# Nanobody recognition of a putative gamma-glutamylcyclotransferase

The target is a putative gamma-glutamylcyclotransferase: MNRLFVYGTLCPNRENAHILGGIGGDWQKAFVRGTVHILDWGPDKGLPAIVLNQKDALVEGYLFSTEKLQENWQMLDDFEGFQYQRVQTEVHLDSGEKILAWTYVMKEQD

The starting nanobody, numbered sequentially along its chain: QGQLVESGGGLVQPGGSLRLSCADAGSTSRVFIMGWYRQAPGKERELVARILVAGGIEYADFVKGRFTISRDNAKSTLYLQMNSLKPEDTAMYYCAKERPYKSGKNTVYWGQGTRVTVSA

The two are predicted to dock like this:
Amino acid sequence: MNRLFVYGTLCPNRENAHILGGIGGDWQKAFVRGTVHILDWGPDKGLPAIVLNQKDALVEGYLFSTEKLQENWQMLDDFEGFQYQRVQTEVHLDSGEKILAWTYVMKEQD
Amino acid sequence: QGQLVESGGGLVQPGGSLRLSCADAGSTSRVFIMGWYRQAPGKERELVARILVAGGIEYADFVKGRFTISRDNAKSTLYLQMNSLKPEDTAMYYCAKERPYKSGKNTVYWGQGTRVTVSA
Repeated sequence: MNRLFVYGTLCPNRENAHILGGIGGDWQKAFVRGTVHILDWGPDKGLPAIVLNQKDALVEGYLFSTEKLQENWQMLDDFEGFQYQRVQTEVHLDSGEKILAWTYVMKEQD
Repeated sequence: QGQLVESGGGLVQPGGSLRLSCADAGSTSRVFIMGWYRQAPGKERELVARILVAGGIEYADFVKGRFTISRDNAKSTLYLQMNSLKPEDTAMYYCAKERPYKSGKNTVYWGQGTRVTVSA
């Protein structure tokens, strides 16, 4: 799957935009259903982490698409760190189309 | 995090060439931004060239196609090929390895530097 949904510092014009910008690909506005939490612990304290839920409101973000993601997943996982995990989810486009993409969500804690 | 060791500096005449090397004994993760910086006496350290996380390359404006940054992943070595050297290029040249974090509070690891002197 050659698609990544982002909603934080990897977005265009944000602090870490250079990471996906360096990979290069196509951007479009997109949405996922979930609730954004602010992490209150660990090295990513203060940063947004979504919890996906089909019953929740739409969260605005961006869909990044390129075949080059295939060779960059390990680097992206390393960047995102242990407080997040990468999952597949339905992403809603402005067209009304739904498409599958990867996204980084809050890591489940036990 | 490992150590960065630069080599290849020296004395060269204007118009000459040098190839700097930076051996990285630490992690080889592609998450690191690798770069060359320089500092002339009495001046602030400034970017020369860097390879971004995904492989994109940035050069300072003063490079003007004279320098080429490259990386050999198999040897964990970063290079700077410097051609058409000018007296203004005289400086201490440093290798740097930057770990970007989501918070933006990145960590930078520096080498000891290698001296480049360009004079007639």

Every structure here is computed, and every statement about binding is inferred from those models rather than measured.

1. V53M, in the binder's CDR2, increases predicted affinity. Val53 rests against the target's helical residues Ile19 and Met75; methionine keeps both and also reaches Phe79. The longer, flexible side chain probably fills this hydrophobic patch more completely. The variant becomes the running best.

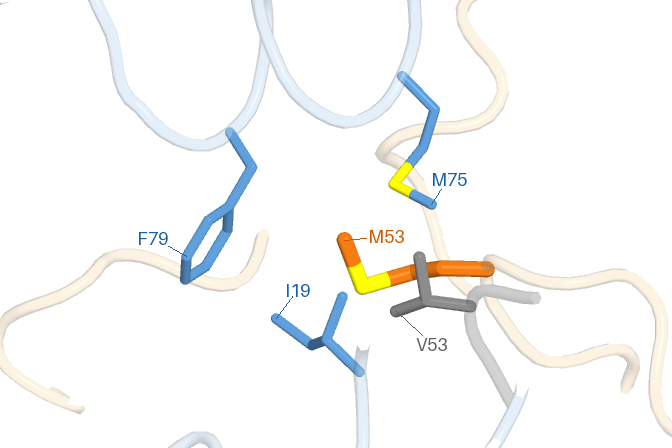
V53M beside target Ile19, Met75 and Phe79, with the old side chain gray, the new one orange and target residues blue. Dashes in these pictures mark polar contacts in a single prediction; the text follows the consensus of the predictions, so the two can differ.

2. G56N in CDR2, with K102R and S103D in CDR3, increases predicted affinity. Asn56 gains contact with target Gly22, and Asp103 settles against target Leu47. Arg102 keeps the salt bridge to target Glu80, gives up packing against Leu47 and Phe79, and moves its backbone hydrogen bond from Asn16 to Thr9. The backbone of binder Tyr101 takes over at Asn16, while binder Ser29 and Arg99 lose hydrogen bonds to target Asp78. No single mutation can be credited, and all three carry forward.

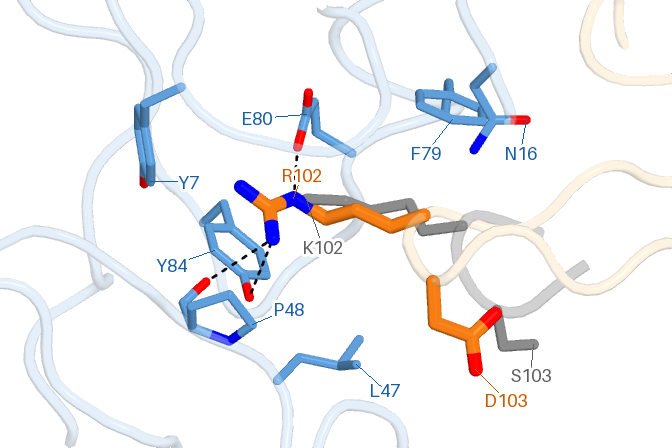
K102R and S103D near target Asn16, Leu47, Phe79, Glu80 and Tyr84.

3. With L52K in CDR2, predicted affinity decreases sharply. Leu52 only grazes target His18, and lysine finds no stable partner. Binder Asn56 leaves target Gly22, although contacts with target Asp78 and Leu47 return. These mixed changes hardly explain the loss; an unpaired charge near the interface may be costly. Leu52 stays.

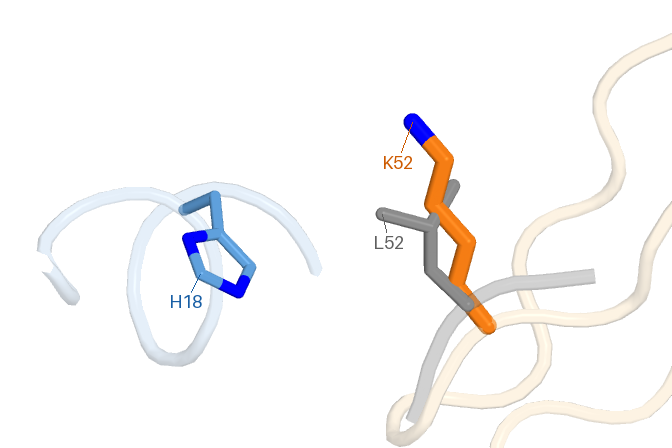
L52K beside target His18.

4. The CDR3 pair P100G and Y101S greatly decreases predicted affinity and is dropped. Ser101 preserves the backbone hydrogen bond to target Asn16. Pro100 lightly brushes target Asn16, His18 and Phe79, whereas glycine brushes only Phe79, and binder Asn56 again leaves target Gly22. Exchanging rigid proline for glycine may loosen the loop, though the serine could also contribute.

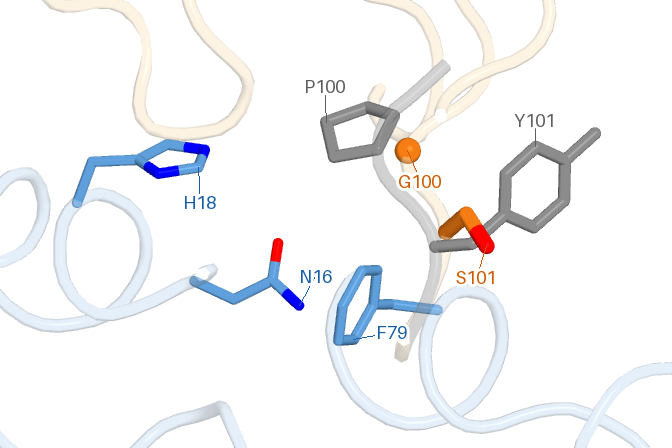
P100G and Y101S near target Asn16, His18 and Phe79.

5. V31N, A54V and Y101G, one in each CDR, bring a large decrease in predicted affinity. Asn31 hydrogen-bonds to target Asp78 but loses valine's contact with Phe79. Val54 touches target Gly22 without alanine's contact with Ile23, and Gly101 retains the backbone bond. Binder Arg30 and Met53 also lose packing against target Met75 and Phe79, respectively. New polar contacts apparently fail to make up for the lost nonpolar ones, and the running best stands.

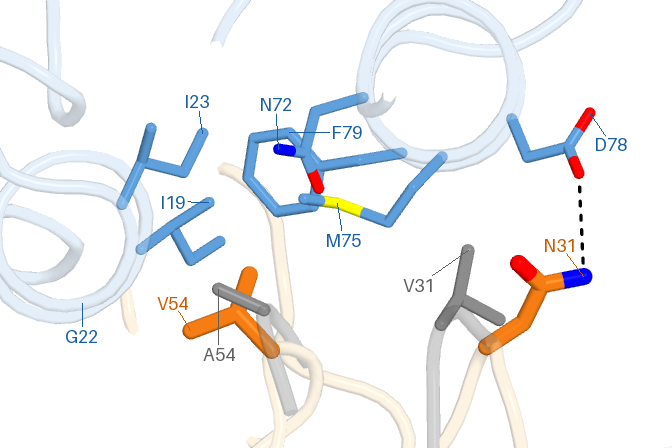
A54V and V31N among target Gly22, Ile23, Met75, Asp78 and Phe79.

6. D103F in CDR3 decreases predicted affinity steeply. Asp103 lies against target Leu47, which might seem a good partner for phenylalanine, yet the variant cannot be placed reliably on the target. The ring may be too bulky, or the loop may depend on aspartate's polarity. Asp103 is retained.

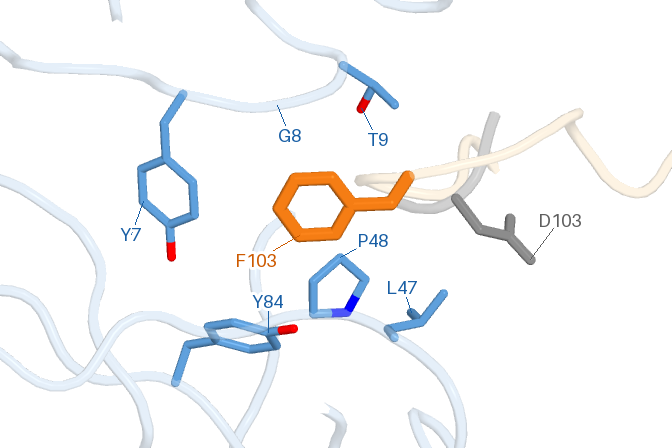
D103F near target Thr9, Leu47, Pro48 and Tyr84.

7. When L52G in CDR2 joins Y101L in CDR3, predicted affinity increases. Gly52 gives up a glancing contact with target His18, and Leu101 keeps the backbone bond to target Asn16. The gains appear nearby: binder Pro100 now lies against His18, while binder Arg102 adds a salt bridge to target Asp44 and packing against Leu47. The loops may seat better, through either mutation or both. This is the new running best.

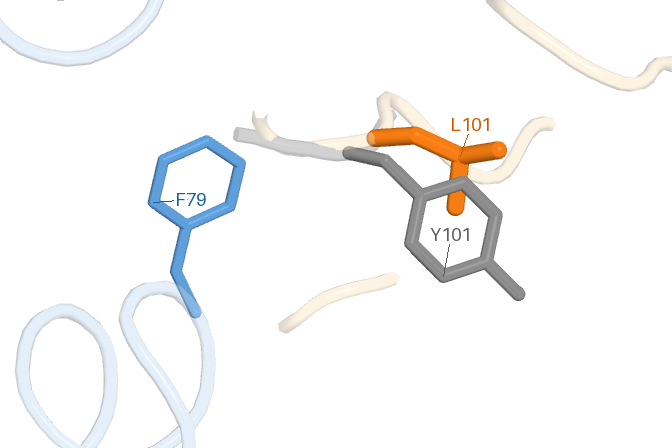
Y101L beside target Phe79.

8. Restoring two starting residues, M53V and R102K, decreases predicted affinity. Val53 no longer reaches target Phe79. Lys102 still pairs with target Glu80 but lacks arginine's salt bridge to Asp44 and hydrogen bond to Tyr84, and binder Asp103 slips off target Leu47. Arginine's broad guanidinium group can engage more partners, although trial 1 suggests that valine alone could explain the decrease. Neither reversion is kept.

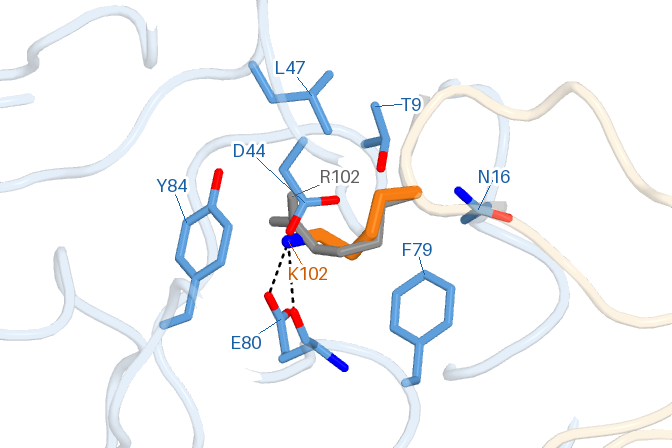
R102K among target Asp44, Leu47, Glu80 and Tyr84.

9. R30S in CDR1, with L101I and D103A in CDR3, strongly decreases predicted affinity. Arg30 lies along a target helix, hydrogen-bonding to Asn72 and the Glu71 backbone while leaning on Met75. The short serine merely skims Asp78. Ile101 keeps its backbone bond, but Ala103 has only faint contacts, and binder Pro100 and Arg102 lose some of theirs. Losing the helix anchor is a plausible cause, though not an isolated one. The set is discarded.

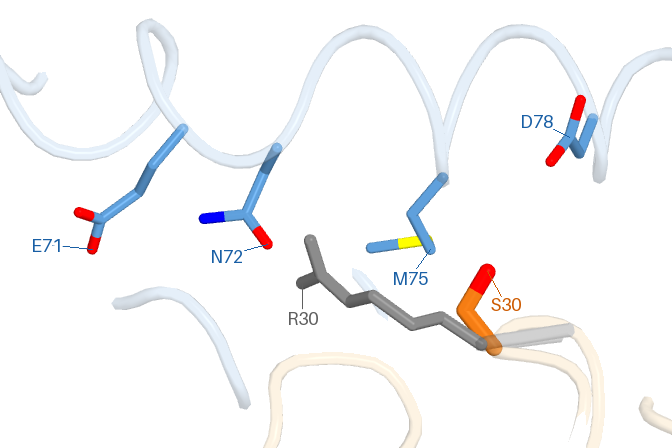
R30S near target Glu71, Asn72, Met75 and Asp78.

10. M34V in CDR1 leaves predicted affinity essentially unchanged. Neither side chain makes a lasting contact with the target, which fits a position outside the interface. The running best keeps Met34.

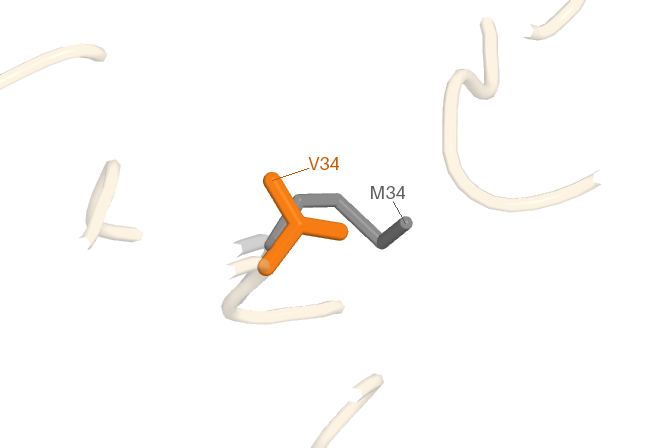
M34V, with no target residue close enough to draw.

11. Combining A54V in CDR2 with R102K in CDR3 produces a large decrease in predicted affinity. Val54 still meets target Gly22 and Ile23, while lysine again forfeits the bonds to target Asp44 and Tyr84. Binder Asn56, Pro100 and Asp103 all lose their packing, suggesting a poorer fit across both loops. Neither mutation carries forward.

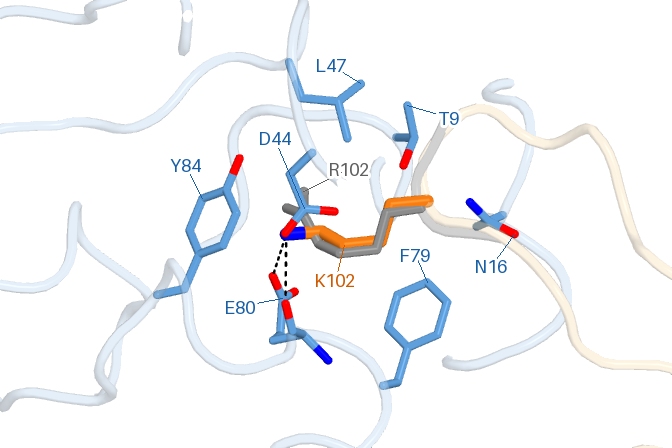
R102K with target Thr9, Asn16, Asp44, Glu80 and Tyr84.

12. With S29Y in CDR1 and N56Y in CDR2, predicted affinity decreases greatly. Ser29 sits at the edge of contact with target Asp78, and Asn56 rests on target Gly22. The variant has no dependable modelled pose, so crowding by either aromatic ring is only a conjecture. The running best is unchanged.

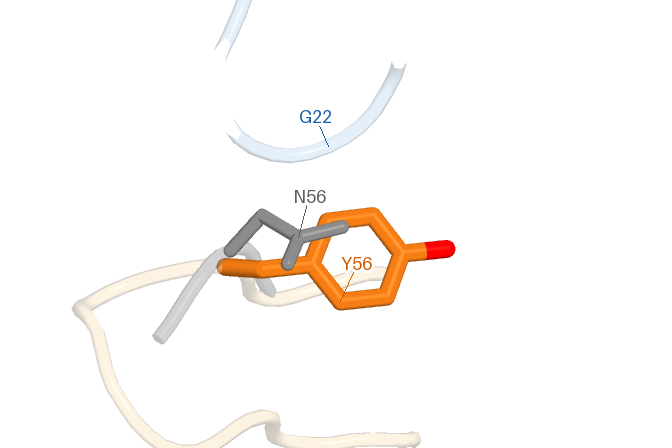
N56Y beside target Gly22, with the variant overlaid on the earlier design's pose.

13. M53D in CDR2 sharply decreases predicted affinity and is rejected. Methionine contacts target Ile19, Met75 and Phe79, whereas the aspartate variant yields no trustworthy complex. Burying a short carboxylate among these nonpolar side chains would probably strip away its water without supplying a partner.

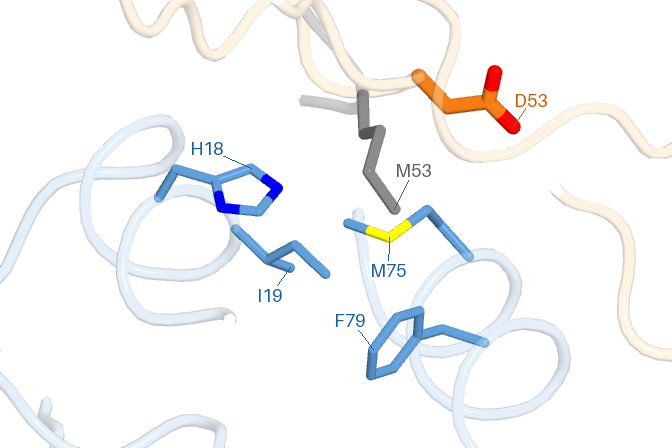
M53D near target His18, Ile19, Met75 and Phe79.

14. M53V and A54V in CDR2, together with R102P in CDR3, decrease predicted affinity severely. The new contacts cannot be assigned with confidence. Proline lacks both the charge that pairs Arg102 with target Asp44 and Glu80 and a backbone amide hydrogen, but the valines may also harm packing around target Ile23 and Phe79. None is adopted.

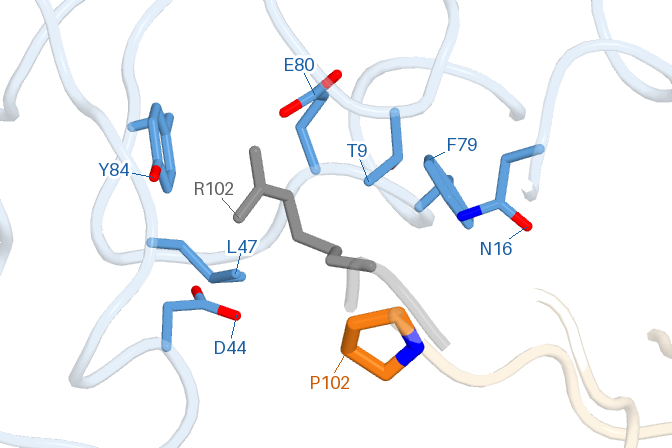
R102P near target Thr9, Asn16, Asp44 and Glu80, overlaid on the earlier design's pose.

15. V31F in CDR1 and D103L in CDR3 give a steep decrease in predicted affinity and are set aside. Val31 fits against target Asp78 and Phe79, and Asp103 against target Leu47; the variant's placement is uncertain. As in trial 6, added hydrophobic bulk seems unhelpful, though the two effects cannot be separated.

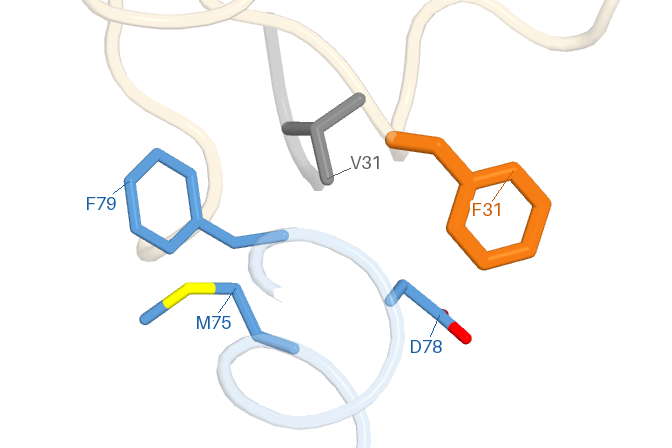
V31F beside target Met75, Asp78 and Phe79.

16. For V31F in CDR1 with A54W and N56L in CDR2, predicted affinity decreases by a wide margin. All three existing residues lie against target helices, and no convincing pose emerges with their replacements. The large rings may hold the surfaces apart. The running best remains.

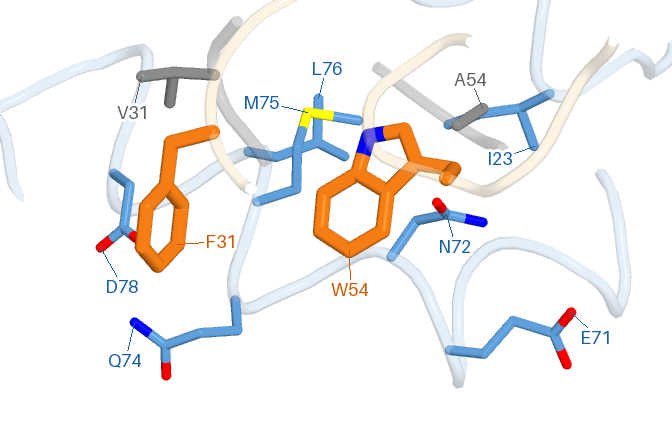
A54W and V31F near target Ile23, Asn72, Met75 and Asp78, overlaid on the earlier design's pose.

17. A54V alone, in CDR2, greatly decreases predicted affinity. Valine keeps alanine's contacts with target Gly22 and Ile23, but binder Met53, Asn56 and Pro100 part from target Phe79, Gly22 and His18, respectively. Even this modest enlargement appears to push other residues away, and it may have contributed in trials 5, 11 and 14. Ala54 stays.

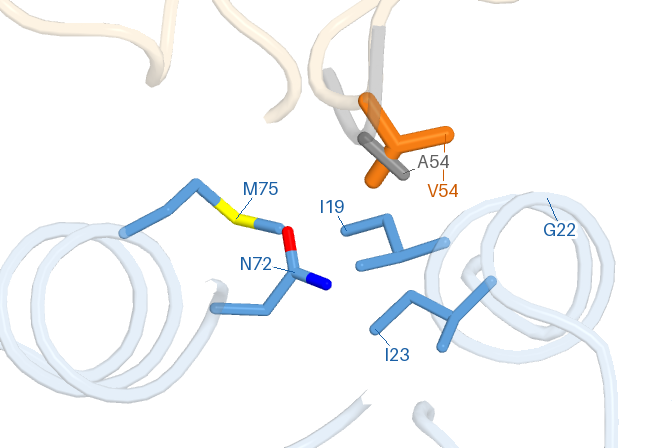
A54V among target Ile19, Gly22, Ile23, Asn72 and Met75.

The best design overall comes from trial 7 and has far higher predicted affinity than the start. It carries L52G, V53M, G56N, Y101L, K102R and S103D: QGQLVESGGGLVQPGGSLRLSCADAGSTSRVFIMGWYRQAPGKERELVARIGMAGNIEYADFVKGRFTISRDNAKSTLYLQMNSLKPEDTAMYYCAKERPLRDGKNTVYWGQGTRVTVSA

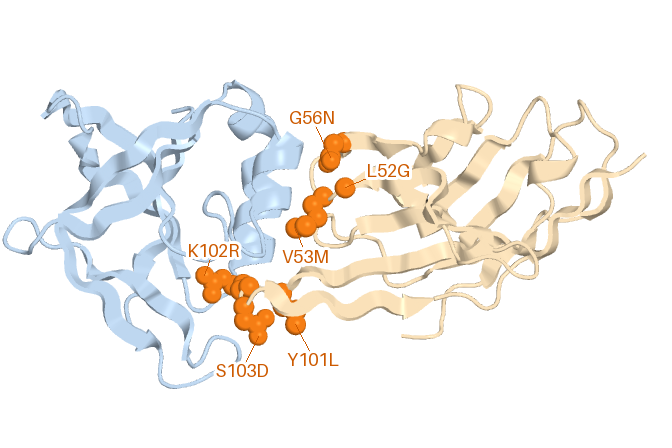
The final complex, with the target pale blue, the binder pale orange and side chains that differ from the start as orange spheres.

The predictions favor a long, flexible hydrophobe at binder position 53, reaching target Ile19, Met75 and Phe79, beside a small alanine at 54 against Gly22 and Ile23. Single mutations support both choices. Combined mutations suggest arginine at 102 to bridge target Asp44 and Glu80, arginine at 30 and compact valine at 31 along the helix bearing target Met75, and retention of binder Asn56, Pro100 and Asp103. Position 101 holds target Asn16 through its backbone, with leucine favored alongside glycine at 52. The models disfavor lysine at 52, negative charge at 53, extra bulk at 54 and phenylalanine at 103, and, less certainly, large side chains at 31 and 56.